# Mutating an antibody against an HMA domain

The target is an HMA (heavy-metal-associated) domain-containing protein from Candidatus Schekmanbacteria, possibly just one domain of it. The binder is an antibody Fv.

Target sequence: METTLSVDGMSCMHCVNKVTKIISGFKSAKEVKVDLDKKEAKFNFDESAVDLNNIIGAIKKAGFEASKK

Starting heavy and light chains: VH: QVQLVQSGAEVKKPGSSVKVSCKASGGSFSNYEISWVRQAPGQGLEWMGRIFPKRGTANYAQKFQGRVTITADKSTSTAYMELSSLRSEDTAVYYCAREGYVTVPRGYHFFLDVWGQGTAVTVSS VL: DIQMTQSPSSLSASVGDRVTITCRASQSIDSDLSWYQQKPGKAPKLLIYAASTLQSGVPSRFSGSGSGTDFTLTITSLQPEDFATYYCQQEYSDLWTFGQGTKVEIK

The site centres on the target's helical residues M13, H14, V16, N17, T20, K21 and S24, bordered by loop residues including S11, C12, E31, L36 and D37.

Every structure and outcome here comes from computation, not experiment. Numbering runs sequentially along each chain. Antibody residues are marked heavy or light; unmarked ones are the target's. Each variant is compared with its parent, the best design so far.

## Heavy F52→M, heavy R106→G and light Y92→G

How is this variant expected to bind? Probably more weakly. In CDR-H2, heavy F52 lies against C12, M13 and L36, and methionine loses M13. In CDR-H3, glycine gives up the hydrogen bond from heavy R106 to the S24 backbone. Light position 92 makes no lasting contact either way, so the heavy losses are the likelier causes.

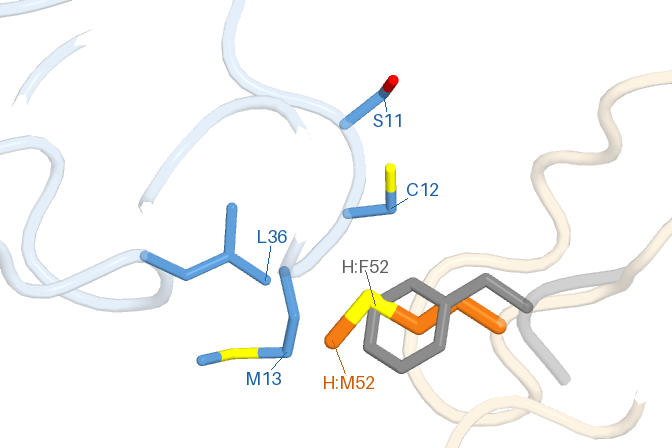
Heavy F52→M beside S11, C12, M13 and L36, with the old side chain gray, the new one orange and target residues blue. These views use one predicted model apiece and draw its polar contacts as dashes; the discussion ignores those that don't recur across predictions.

## Heavy Y108→L and heavy F110→H

Do these CDR-H3 mutations strengthen predicted binding? No, it gets much weaker. Both original rings cover M13, and neither replacement does. Leucine keeps N17 but loses V16, and heavy E33 drops its hydrogen bond to H14. Uncovering hydrophobic surface may explain the decline.

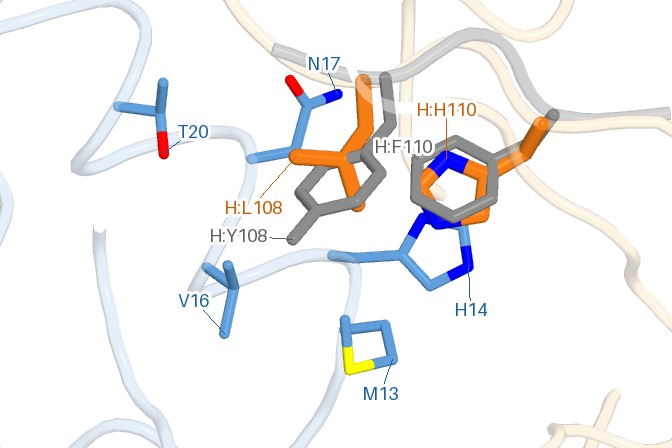
Heavy Y108→L and F110→H near M13, H14, V16 and N17.

## Heavy F52→I and heavy G107→A

Which way does predicted affinity move? Sharply downward, with no reliable placement on the target. Branched isoleucine may fit poorly where the flat ring meets C12, M13 and L36. Alanine adds a methyl where glycine grazes N17 and T20. Neither effect can be isolated.

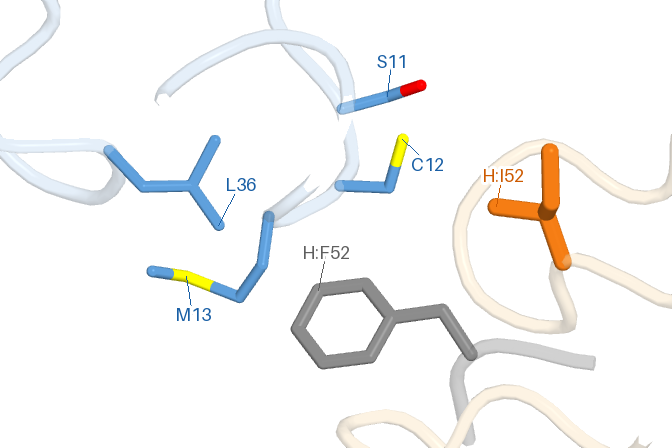
Heavy F52→I with S11, C12, M13 and L36.

## Heavy F52→H and heavy Y101→M

Is this variant a poorer binder than the parent? Yes, by prediction. The smaller, more polar histidine keeps C12 and L36 but misses M13. Methionine preserves the M13 contact of heavy Y101 in CDR-H3, while heavy Y108 slips off V16. Reduced nonpolar coverage is again a plausible cause.

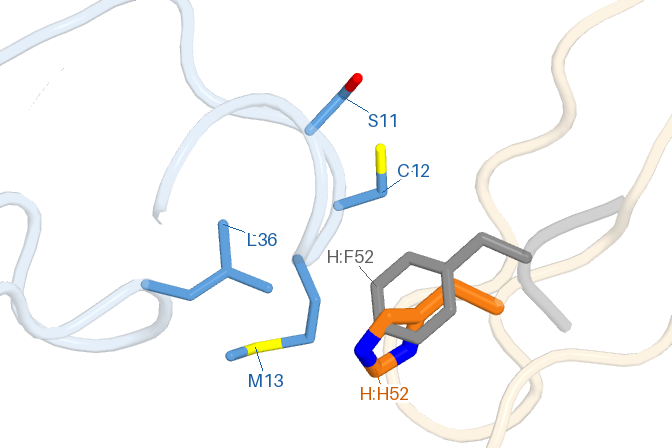
Heavy F52→H beside S11, C12, M13 and L36.

## Heavy T57→I and heavy F110→E

Is the modelled effect on affinity positive, negative or null? Negative, and the antibody sits differently. Isoleucine touches M13 but lacks the hydroxyl with which heavy T57 can bond to the S11 backbone. Glutamate hydrogen-bonds to H14 and pairs with K21, apparently too little to replace a ring spanning M13, H14 and N17.

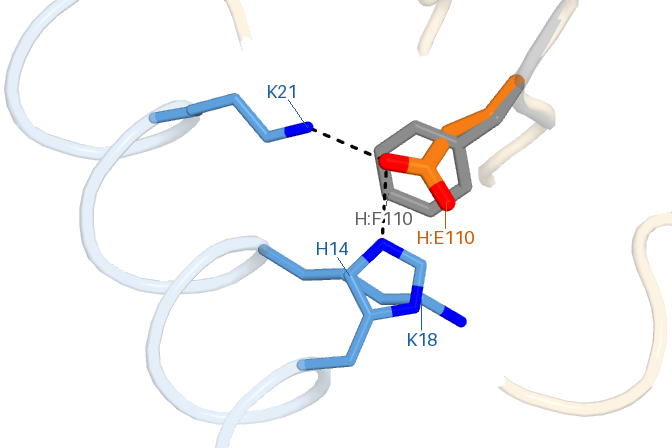
Heavy F110→E near H14, K18 and K21, with the old binder overlaid on the new pose.

## Heavy E33→M, heavy T57→I and light D94→S

What binding outcome is expected here? Probably diminished binding. In CDR-H1, methionine trades a hydrogen bond to H14 for contact with C12 and H14. Isoleucine stays beside S11 without bonding, and heavy F52 loses M13. Light S94 in CDR-L3 reaches H14, whereas aspartate only brushes K18. The lost bonds may outweigh the added contact.

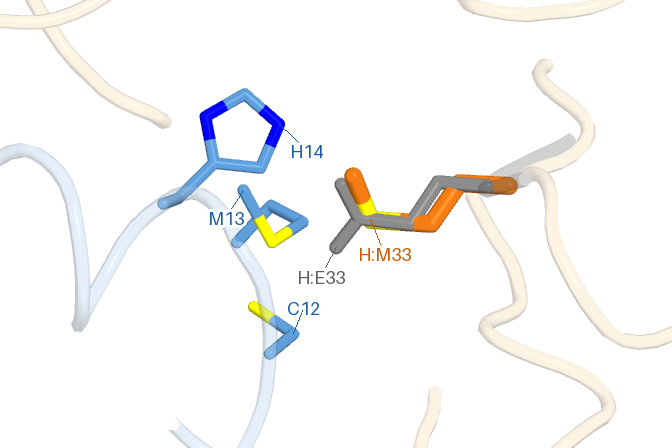
Heavy E33→M beside C12, M13 and H14.

## Heavy E33→V and light D32→G

Does this pair tighten modelled binding? No, it loosens it. The heavy E33 bond to H14 and the CDR-L1 salt bridge from light D32 to K21 both vanish. Heavy F52 shifts from M13 and L36 to H14, and heavy T57 loses its S11 bond, suggesting that the acids help position the interface.

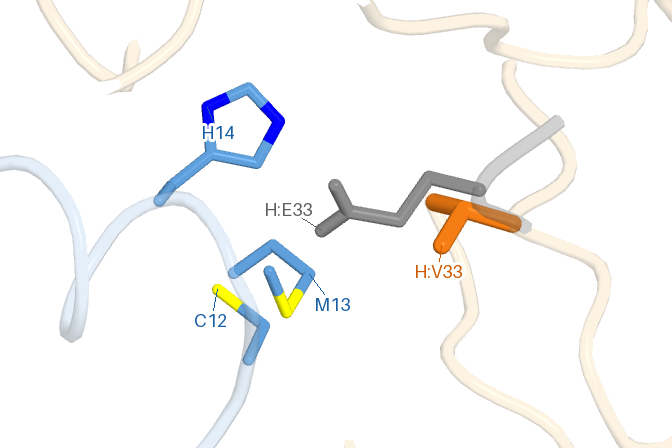
Heavy E33→V with C12, M13 and H14.

## Heavy R55→K and heavy E99→G

Where does predicted affinity go? Downward. Lysine rests against S11 and L36 but, despite its charge, reproduces neither arginine's bond to the L36 backbone nor its salt bridge with D37. Glycine removes the heavy E99 bond to H14, and heavy F52 loses M13. Any of these could contribute.

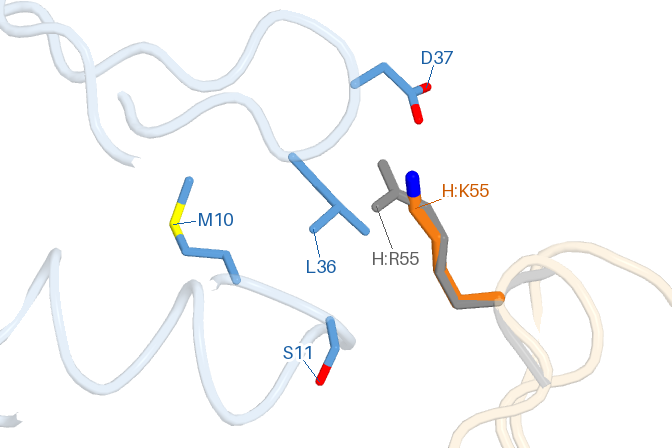
Heavy R55→K near S11, L36 and D37.

## Heavy F52→Y and heavy F110→Y

Is this variant predicted to be poorer than the parent? Yes, far poorer, and no trustworthy complex emerges. Each mutation adds a hydroxyl to a ring touching M13. One or both sites may lack room or a bonding partner for it.

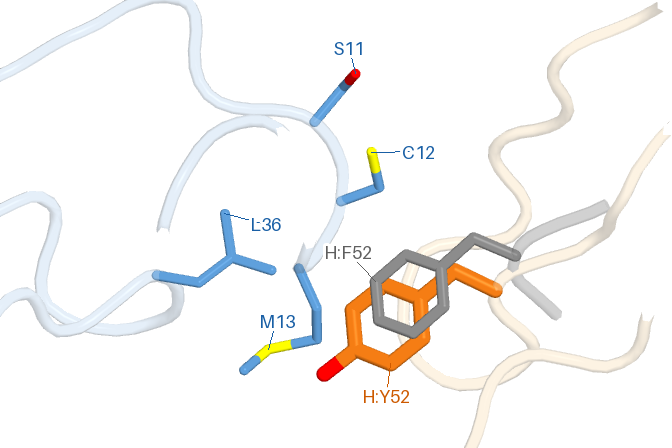
Heavy F52→Y with S11, C12, M13 and L36.

## Heavy R55→G and heavy Y108→S

Is the computed effect on affinity positive, negative or null? Strongly negative, with the binding position left uncertain. Glycine removes the side chain that meets L36 and D37, while small, polar serine offers little to M13 and V16. Stripping both patches probably leaves too little support.

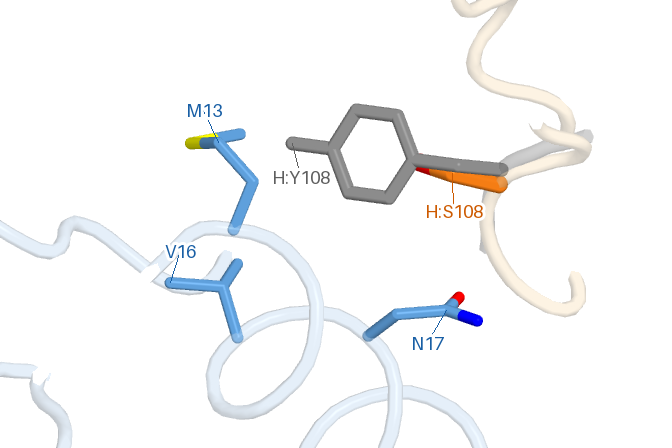
Heavy Y108→S with M13, V16 and N17.

## Heavy Y101→W and heavy Y108→P

What should these mutations do to binding? Probably diminish it greatly, and the model finds no convincing fit. Tryptophan adds bulk beside M13. Proline restricts the loop and lacks a backbone NH, which could disrupt the main-chain bond between heavy position 108 and N17.

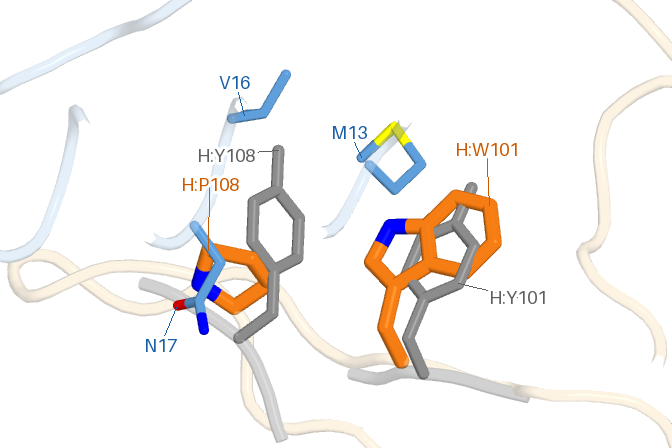
Heavy Y108→P and Y101→W with M13, V16 and N17.

## Heavy V104→T and heavy G107→S

Do these CDR-H3 mutations strengthen predicted binding? Yes, and the variant becomes the parent. Serine reaches K21, where glycine only skims N17 and T20. Heavy R106 gains a backbone hydrogen bond to S24, and heavy F52 gains S11. Heavy position 104 has no lasting contact before or after, so any contribution from it is presumably indirect.

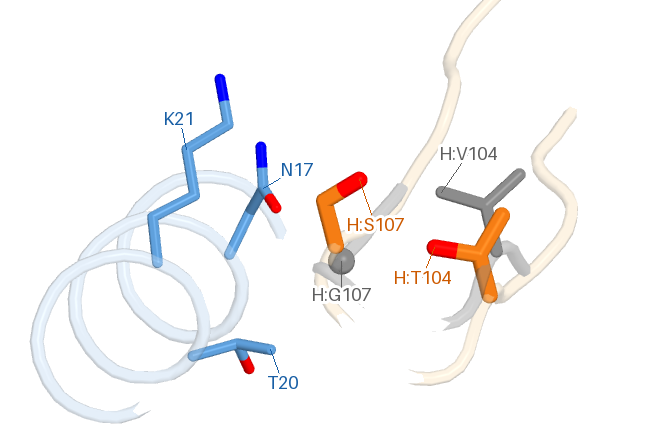
Heavy G107→S and V104→T near N17, T20 and K21.

## Heavy R55→Y and heavy Y108→V

Which way does modelled affinity move? Upward, so both mutations carry forward. In this parent heavy R55 touches only S11, and tyrosine adds L36, a suitable partner for a ring. Valine keeps M13, V16 and N17, including the backbone bond, so heavy position 108 need not be aromatic. The gain comes despite heavy F52 losing M13 and heavy R106 losing a bond to S24.

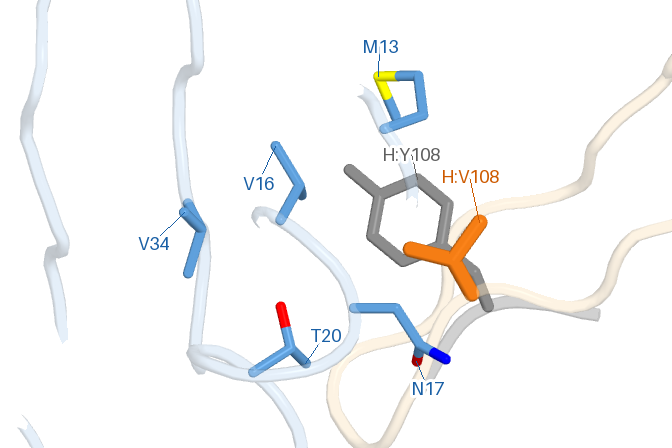
Heavy Y108→V beside M13, V16, N17 and T20.

## Heavy P105→M and heavy S107→N

Is this variant a poorer binder than the parent? Yes, as modelled. Methionine keeps proline's contact with E31, and asparagine keeps serine's with K21, but heavy V108 loses V16. Removing proline may loosen CDR-H3, though the contacts explain little.

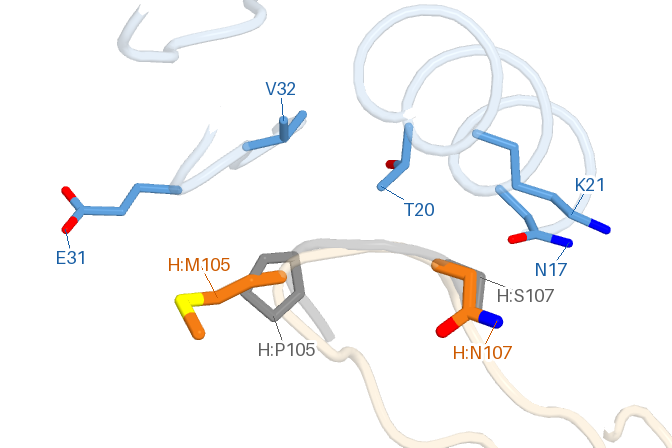
Heavy P105→M and S107→N near T20, K21 and E31.

## Heavy R50→Y and heavy K54→R

Is the predicted effect of these CDR-H2 mutations positive, negative or null? Roughly null, and the parent stays. Tyrosine gives up a hydrogen bond to H14 but lies against both H14 and C12, while heavy E33 gains contact with M13 and H14. Arginine preserves lysine's salt bridge to D37. Gains and losses seem to balance.

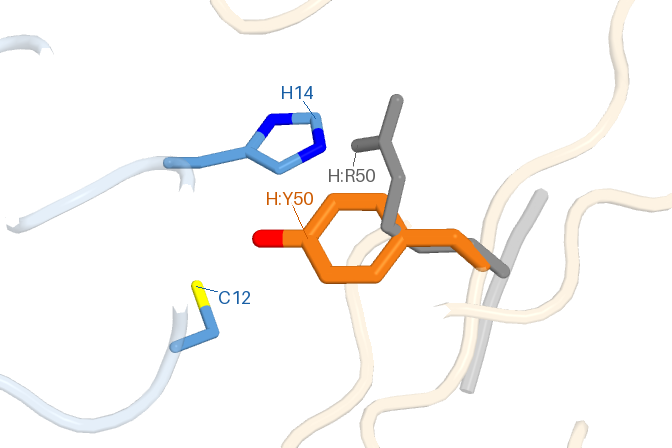
Heavy R50→Y beside C12 and H14.

## Heavy S107→G, light E91→D and light D94→S

What binding outcome is expected? Probably improved binding, making this the parent. Light S94 exchanges a salt bridge with K18 for contact with H14, and light D91 grazes N17, where glutamate has no lasting contact. The restored glycine only brushes K21, and heavy R106 loses its backbone bond to S24. A closer light-chain fit may be responsible, but no mutation earns sole credit.

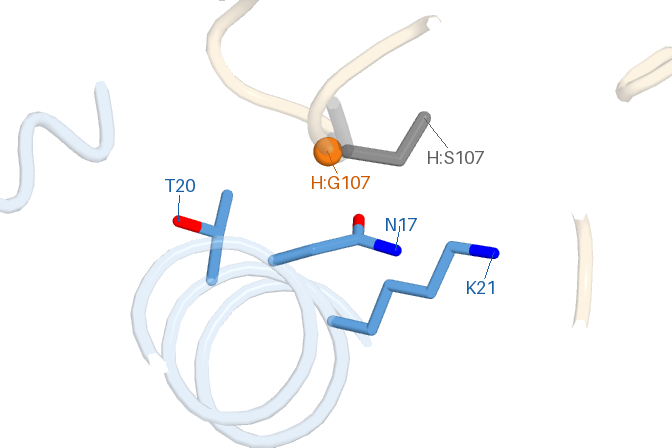
Heavy S107→G near N17, T20 and K21.

## Heavy F52→Y, heavy Y55→I and heavy R106→L

Do these mutations strengthen predicted binding? No, it gets weaker. Heavy Y52 keeps only C12 and heavy I55 only S11, so both leave L36. Heavy E33 and T57 lose their bonds to the M13 and S11 backbones. Leucine, like arginine, merely skims the helix, which points to CDR-H2 as the likelier cause.

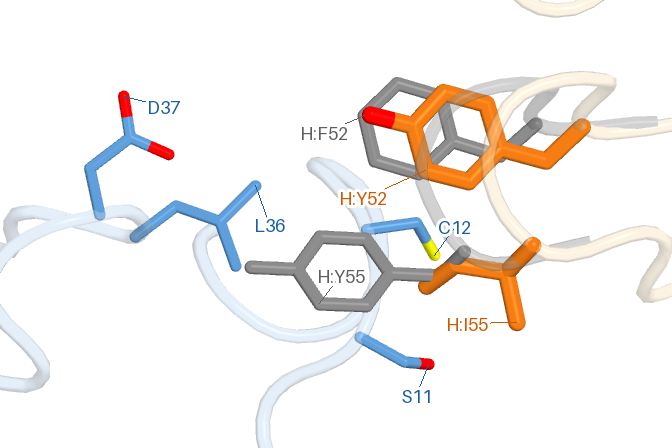
Heavy F52→Y and Y55→I near S11, C12, L36 and D37.

## The resulting design

The best design carries heavy R55→Y, V104→T and Y108→V with light E91→D and D94→S. It is predicted to bind far better than the start, through a confidently modelled interface.

Final sequences: VH: QVQLVQSGAEVKKPGSSVKVSCKASGGSFSNYEISWVRQAPGQGLEWMGRIFPKYGTANYAQKFQGRVTITADKSTSTAYMELSSLRSEDTAVYYCAREGYVTTPRGVHFFLDVWGQGTAVTVSS VL: DIQMTQSPSSLSASVGDRVTITCRASQSIDSDLSWYQQKPGKAPKLLIYAASTLQSGVPSRFSGSGSGTDFTLTITSLQPEDFATYYCQQDYSSLWTFGQGTKVEIK

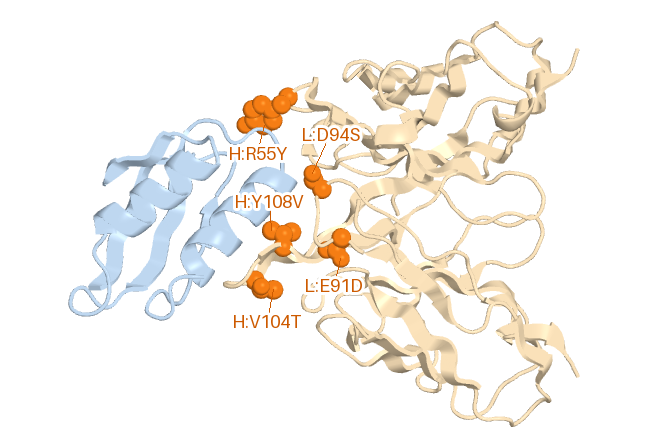
The whole final complex, with the target pale blue, the binder pale orange and side chains that differ from the start as orange spheres.

## What does this target want?

The predictions favor nonpolar cover over M13 and V16, supplied by heavy Y101, F110 and a compact V108, whose backbone bonds to N17. They also favor rings at heavy F52 and Y55 against S11 and L36.

H14 is best served by hydrogen bonds from heavy R50 and E99, with heavy F110 and light S94 and W96 alongside; tyrosine appears tolerable at heavy position 50. Heavy E33 and T57 bond to the M13 and S11 backbones. At the edges, the models favor a base at heavy position 54 for D37, an acid at light position 32 for K21, and heavy P105 against E31.

They disfavor replacing heavy F52 or F110, even with tyrosine, removing the acids at heavy positions 33 and 99, and putting leucine, serine or proline at heavy position 108. Because every variant combines mutations, these single-position preferences remain inferences.